The target is acyl carrier protein.

Target sequence: MDKDEVFNKIADLVADQFDVDRSKITGDLNFKNDLDADSIDFVEFVLDMEDTFNAEISDEDAEKLNTINEAVDFVMAHQK

Starting nanobody (VHH), numbered sequentially along the chain: QVQLVETGGGLVQPGGSLRLSCAASGFRMFLYEMGWARQVPGKGLEWVSYIDNFGDATYQDSVKGRFTISRDNAKSTVYLQMNSLKPEDTAVYYCATIMIRRKYGTITISWGQGTQVTVSS

A model of the two together, with the target as the first chain:
């Protein structure tokens, strides 16, 4: 899966989970600061990412996922 | 499965301090809110403090300014620093995990075995 495909899948998850207009989603959006995500919403997003990409996100990696680009980079680095 | 083991309880004089530790295993701690509750003799179980997945803490009014909860996900450990202890803080203290699945409308709580804190002269 190339980077654009990964971005589009993650952006779709973000739009659905955080009820945000898909057209306004950019890679530099910050989950906590720009999307007003609370911790429960963020956990739901992490679990949705794991299901979508068939991956397990460690505690260490989850703490690094502050922006949509960082989530894309994680998936690109951990494609299996 | 989920295992929570509390340590650090004991006997302390009023005004003293204790640090409780909760060693967690069998789950990814990041996915959970973590907390402390206490069972005061002759009374029900009451929440003391909890700390969410982002590290933001909430405290019962009676312990604000005296107790500090913290979490170290890398060490799978939750702490409760208890300062300026009072006899009314005497209780069995339980560590807890809290999984909230807003998508499914469920809350799941797992408990440790507890550690006794006694504040007495």
């Amino acid at each position: 899966m190339d980077k654009d495909e990964v971005f589009n899948k993650i952006a779709d998850l973000v739009a659905d989970q955080f009820d945000v207009d898909r057209s306004k989603i950019t890679g530099d959006l910050n989950f906590k600061n720009d999307l007003d995500a609370d911790s429960i919403d963020f956990v739901e997003f992490v679990l949705d990412m794991e299901d979508t990409f068939n991956a397990e996100i460690s505690d260490e990696d989850a703490e690094k996922l502050n922006t949509i680009n960082e989530a894309v980079d994680f998936v690109m680095a951990h494609q299996k | 499965q989920v295992q929570l083991v509390e340590t650090g309880g004991g006997l302390v004089q009023p005004g003293g301090s204790l640090r409780l530790s909760c060693a967690a295993s069998g789950f990814r701690m990041f996915l959970y809110e973590m907390g402390w509750a206490r069972q005061v003799p002759g009374k029900g179980l009451e929440w003391v403090s909890y700390i969410d997945n982002f590290g933001d803490a909430t405290y019962q009014d009676s312990v604000k300014g005296r107790f500090t909860i913290s979490r170290d996900n890398a060490k799978s450990t939750v702490y409760l620093q208890m300062n300026s202890l009072k006899p009314e803080d005497t209780a069995v203290y339980y560590c807890a995990t809290i999984m909230i699945r807003r998508k499914y409308g469920t809350i799941t709580i797992s408990w440790g075995q507890g550690t006794q804190v006694t504040v007495s002269s």

All structures and binding outcomes here are computed predictions, and none has been tested by experiment.

The first step is D52A, in the binder's CDR2, where the aspartate rests against target S39. Introduce this substitution and predicted binding declines relative to the starting design, which remains the parent, meaning the best design so far. The variant cannot be placed reliably on the target, so its contacts are unknown. Alanine is shorter and has no polar group to offer a serine, which may account for the loss.

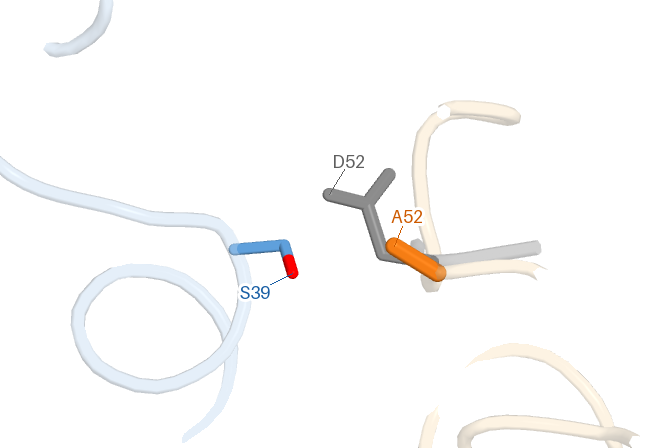
D52A beside target S39, with the old side chain in gray, the new one in orange and target residues in blue. Here and below, any dashes link polar atoms that lie close in one sampled model; the text counts only contacts that most of the models share.

The next step pairs R28K in CDR1 with R102D in CDR3. Binder R28 forms salt bridges with target E50 and E56, lies against E56 and hydrogen-bonds to the I57 backbone. Binder R102 bridges to target D38 and D41, leans on I40 and hydrogen-bonds to E44 through its backbone. The variant's predicted interaction loses a great deal of strength against the parent, and both substitutions are dropped. No dependable pose emerges. Placing an aspartate among acidic residues is the likelier culprit, although lysine also lacks arginine's broad hydrogen-bonding head, and the two effects cannot be separated.

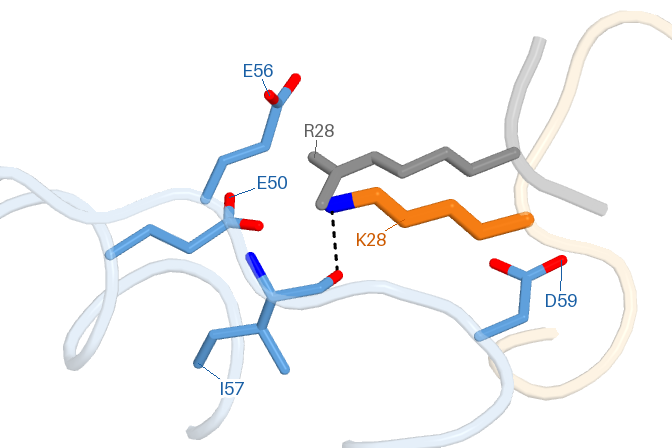
R28K with target E50, E56, I57 and D59.

K103R alters a CDR3 lysine whose backbone hydrogen-bonds to target E44. Here, predicted binding stays about where it was, and the parent stands. The arginine keeps the backbone bond and adds a salt bridge to target D48. Both residues are long and positive, so they seem interchangeable here despite the added contact.

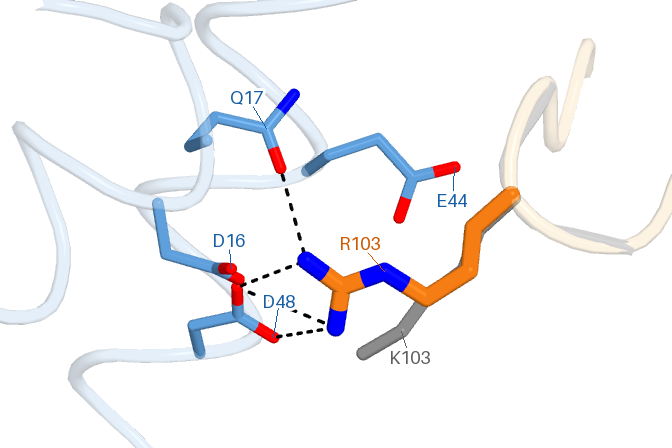
K103R with target D16, Q17, E44 and D48.

K103Y replaces the same lysine, with its backbone bond to target E44, by an aromatic residue. Benchmarked against the parent, the variant ranks lower for predicted binding and is set aside. Its position on the target is uncertain. Since arginine is tolerated and tyrosine is not, a flexible, positive side chain probably matters near target E44 and D48, even though the parent's steady contact comes from the backbone.

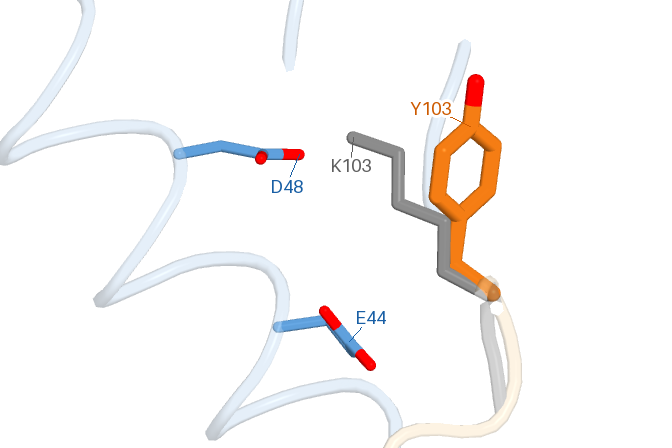
K103Y with target E44 and D48.

D56W and R102N come together. Binder D56, in CDR2, forms a salt bridge with target K32, while binder R102 engages target D38, I40, D41 and E44. In predicted binding, the advantage goes to the parent by a wide margin. The variant has no trustworthy pose. Each substitution removes a charge that complements the target, a plausible cause of the drop, but neither can be blamed individually.

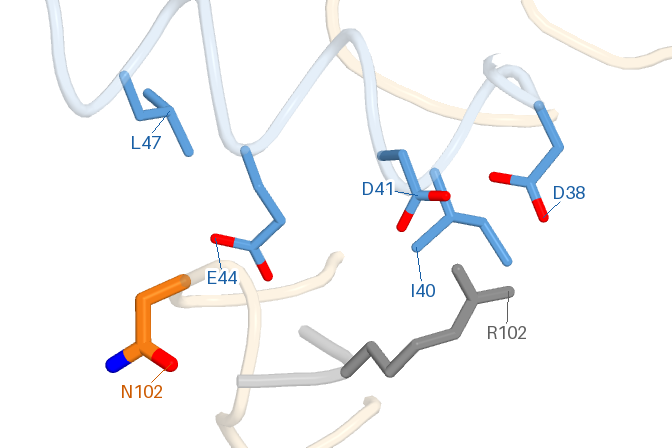
R102N, with the variant overlaid on the parent's pose, near target D38, I40, D41, E44 and L47.

F30L changes a CDR1 phenylalanine that sits against target F42, D59 and A62 and hydrogen-bonds to D59 through its backbone. Introduce the leucine and what you get is a decline in predicted binding, so F30 stays. The modelled complex is too uncertain to give contacts. Leucine is still hydrophobic, which suggests that this patch needs the size or flat face of a ring.

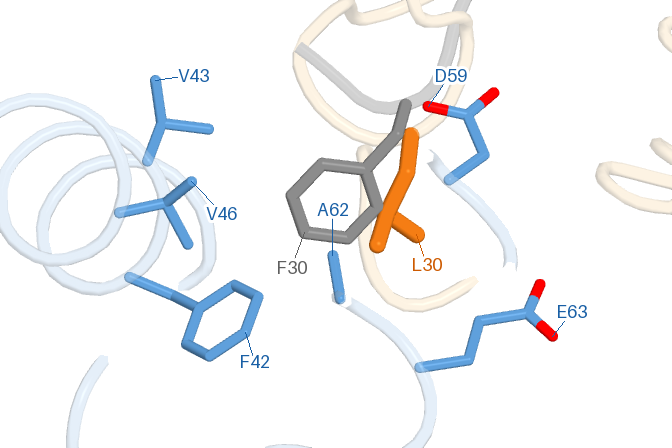
F30L with target F42, V43, V46, D59, A62 and E63.

Next door, M29Y replaces a CDR1 methionine that holds target D59 only by a backbone hydrogen bond. The modelled interaction keeps roughly the parent's strength, and the substitution is not adopted. Tyrosine makes the same bond. Elsewhere, binder framework residue N73 settles against target E63, and binder N53 loses touch with target V43. The side chain at position 29 appears to matter little, as fits a main-chain contact.

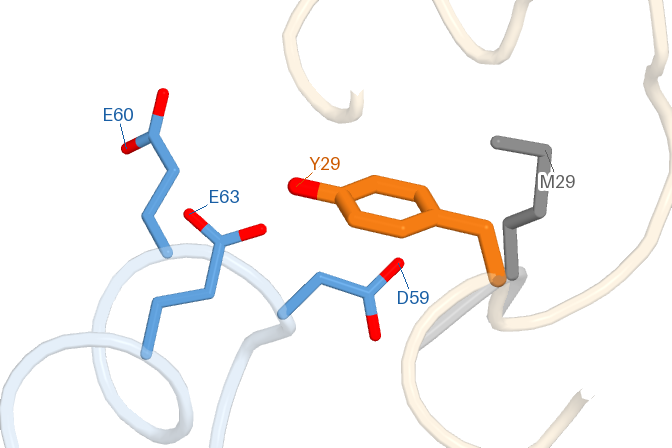
M29Y with target D59, E60 and E63.

Another step combines R28L with K103R. Binder R28 reaches target E50, E56 and the I57 backbone, and the backbone of binder K103 bonds to target E44. With this pair, predicted binding gets worse, and the parent is kept. No clear binding arrangement is found. Because K103R alone is neutral, R28L is the probable cause: leucine can supply neither the salt bridges nor the side-chain hydrogen bond.

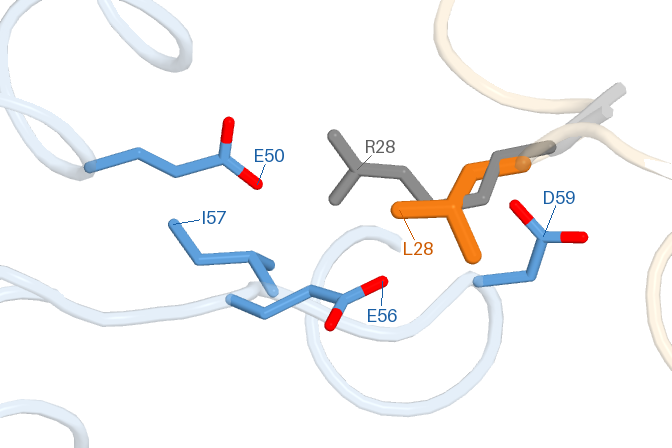
R28L with target E50, E56, I57 and D59.

F30Y adds a hydroxyl to the binder ring that lies on target F42, D59 and A62. The variant ranks about level with the parent for predicted binding and is not carried forward. Tyrosine retains D59, A62 and the backbone bond to D59, trades F42 for V46, and hydrogen-bonds to the target's I57 backbone. Meanwhile, binder N73 loses its hydrogen bond to target E63. These changes may offset one another, and the contrast with leucine points to the aromatic ring as the important feature.

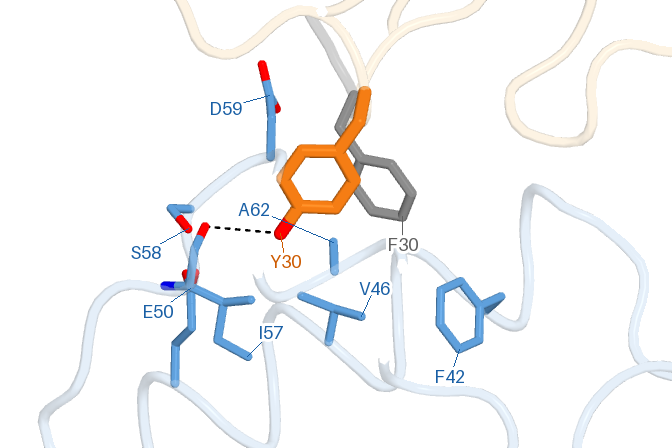
F30Y with target F42, V46, E50, I57, S58, D59 and A62.

R101Y replaces a CDR3 arginine that lies along target E44 and L47 and forms a salt bridge with E44. On predicted binding, the parent has the advantage and is retained. The variant's pose is unresolved. Tyrosine could offer a surface for packing, but it cannot pair a charge with the glutamate, which likely contributes to the decline.

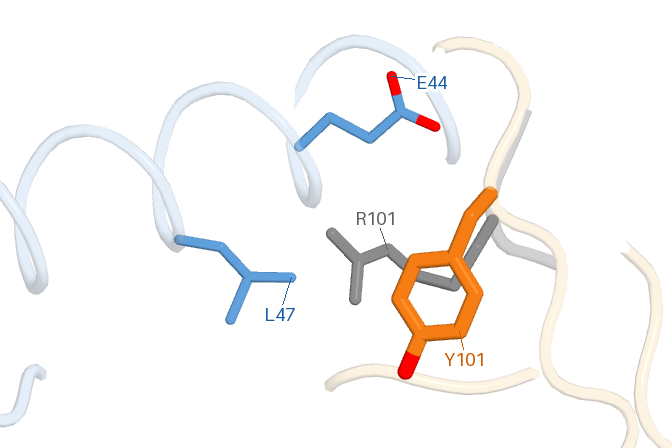
R101Y with target E44 and L47.

F30I with R102Y changes both the binder ring on target F42, D59 and A62 and the binder arginine at target D38, I40, D41 and E44. Introduce the two and predicted binding falls, so neither is kept. There is no reliable structure to inspect. Losing the ring and losing the positive charge would each fit earlier steps, and their shares are unknown.

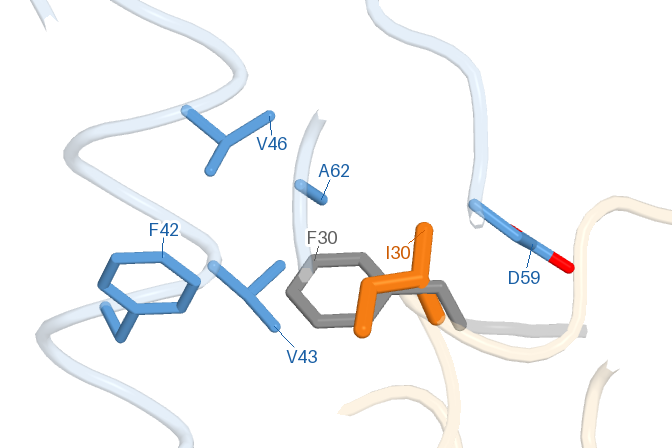
F30I with target F42, V43, V46, D59 and A62.

L31F in CDR1 arrives with N53P in CDR2. Binder L31 touches target L47, while binder N53 hydrogen-bonds to target S39 and rests on S39 and V43. The predicted interaction gains strength, and this variant becomes the parent. F31 spreads across target V43, V46 and L47, and P53 stays against S39 and V43 without the hydrogen bond. Binder R28 gives up its salt bridge to target E56. The larger ring may cover the hydrophobic helix face better, and proline may stiffen CDR2, but neither is tested alone.

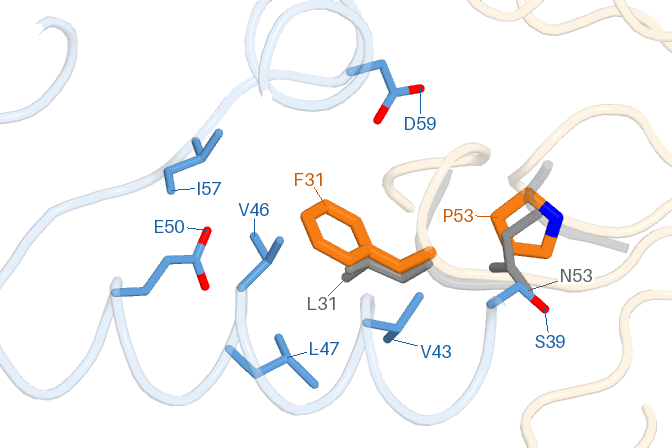
L31F and N53P with target S39, V43, V46, L47, E50, I57 and D59.

E33F changes a CDR1 glutamate that has no lasting contact with the target. With this substitution, predicted binding gets much better, and it joins L31F and N53P in the parent. F33 packs against target I40, and binder D52 gains a hydrogen bond to target S39. The likely benefit is twofold: a ring covers a hydrophobic side chain, and a negative charge no longer faces an acidic protein.

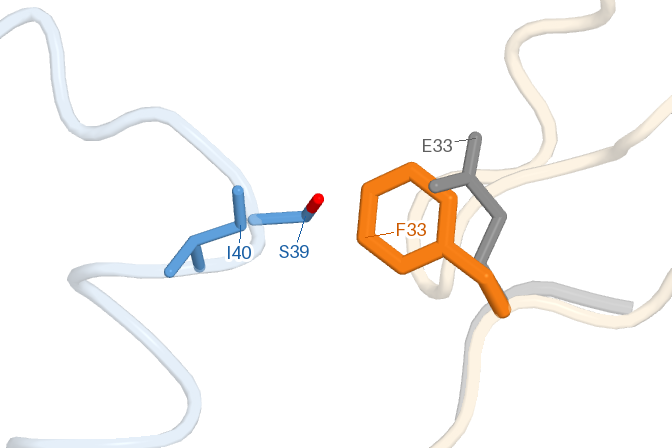
E33F with target S39 and I40.

Y104L concerns a CDR3 tyrosine that makes no steady contact with the target. Benchmarked against the parent, the variant ranks about equally for predicted binding, so the tyrosine stays. Leucine does not engage the target either. Neighboring binder K103 picks up a hydrogen bond to target Q17 and packs against E44, with no evident net benefit.

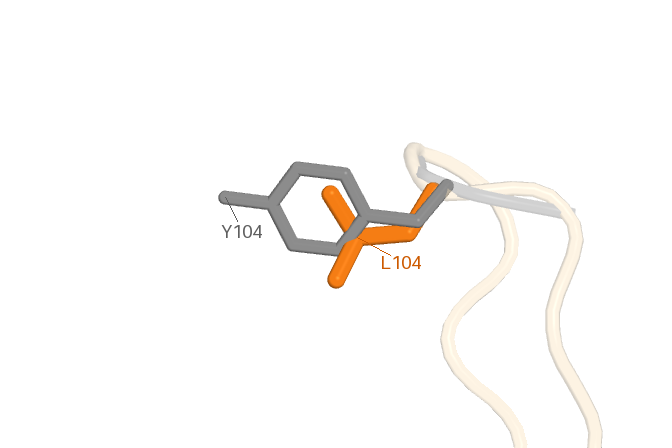
Y104L, with no target residue near enough to be drawn.

Y32H replaces a CDR1 tyrosine that likewise has no persistent target contact. In predicted binding, the advantage goes to the variant, which becomes the parent. Histidine also stays clear of the target, so the contacts do not explain the gain. An effect on the loop between binder F31 and F33 is possible but unproven.

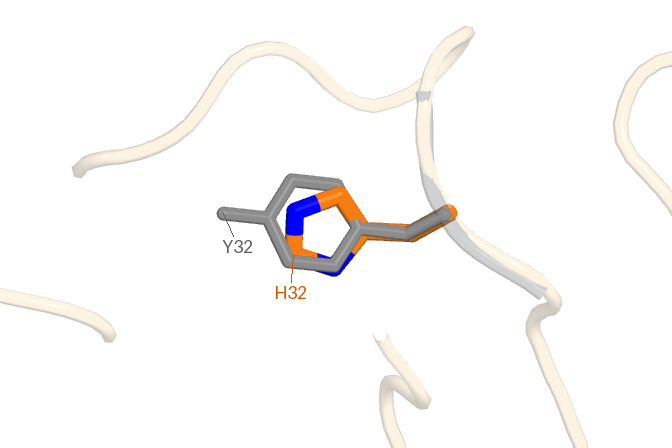
Y32H, with no target residue within drawing range.

F30L returns in the current parent, where the binder's ring lies against target F42, D59, A62 and E63 and its backbone bonds to D59. Introduce it here and what you get is a steep decline in predicted binding, so F30 is retained. Leucine touches only D59, and the backbone bonds from binder positions 29 and 30 to that residue both disappear. Binder R28 regains its bridge to target E56, evidently too little to compensate. The ring seems both to fill its site and to hold the adjoining backbone in place.

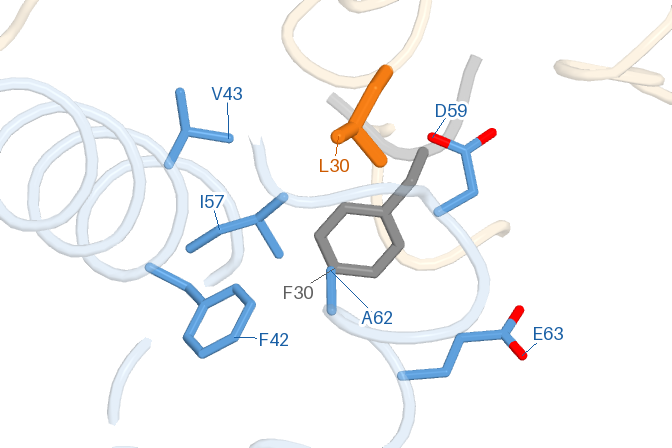
F30L with target F42, V43, I57, D59, A62 and E63.

R101T shortens the binder arginine that packs along target E44 and L47 and pairs its charge with E44. The predicted interaction loses much strength against the parent, and the substitution is dropped. Threonine only grazes target I40 and E44. Taken with the tyrosine result, this suggests that the position needs both reach and positive charge.

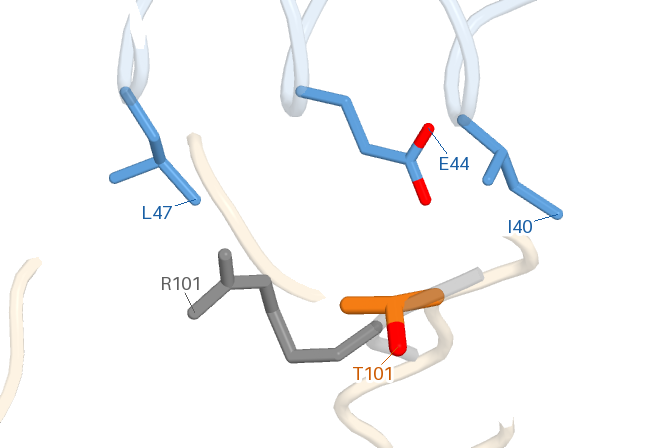
R101T with target I40, E44 and L47.

The best design overall carries L31F, Y32H, E33F and N53P. It has a confidently modelled interface and is predicted to bind far better than the starting nanobody.

Final sequence: QVQLVETGGGLVQPGGSLRLSCAASGFRMFFHFMGWARQVPGKGLEWVSYIDPFGDATYQDSVKGRFTISRDNAKSTVYLQMNSLKPEDTAVYYCATIMIRRKYGTITISWGQGTQVTVSS

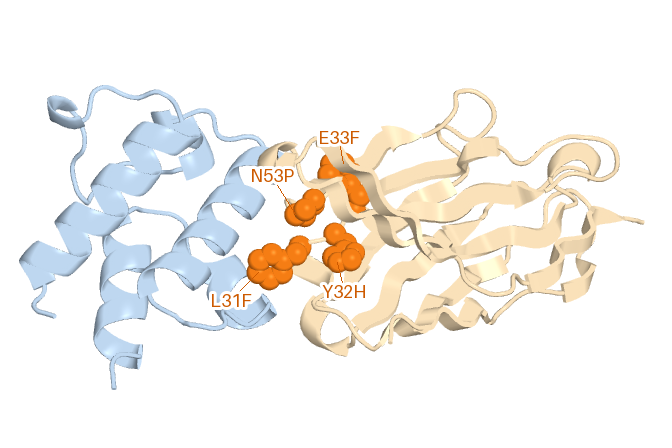
The whole final complex, with the target in pale blue, the binder in pale orange and side chains that differ from the start as orange spheres.

The predictions favor a binder that covers this target's hydrophobic patch with aromatic rings. Binder position 30 wants phenylalanine or tyrosine near target D59 and A62, and position 33 gains greatly from phenylalanine against target I40. F31 over target V43, V46 and L47 is favored together with P53 on S39 and V43. Binder F54 also packs on target K32, D38, S39 and F42, though no step varies it. Aspartate at binder position 52, beside target S39, is preferred to alanine, and histidine at position 32 helps for no visible reason.

Around that patch, the predictions favor long, positive binder side chains facing the target's acids: R101 at E44, lysine or arginine at position 103 near E44 and D48, R28 at E50, and R102 at D38 and D41. The evidence for R28 and R102 comes only from paired substitutions. Binder positions 29 and 104 tolerate the changes tried, without gain. What to avoid is an aliphatic residue at position 30, a glutamate at position 33, and any exchange of those positive side chains for neutral or acidic ones.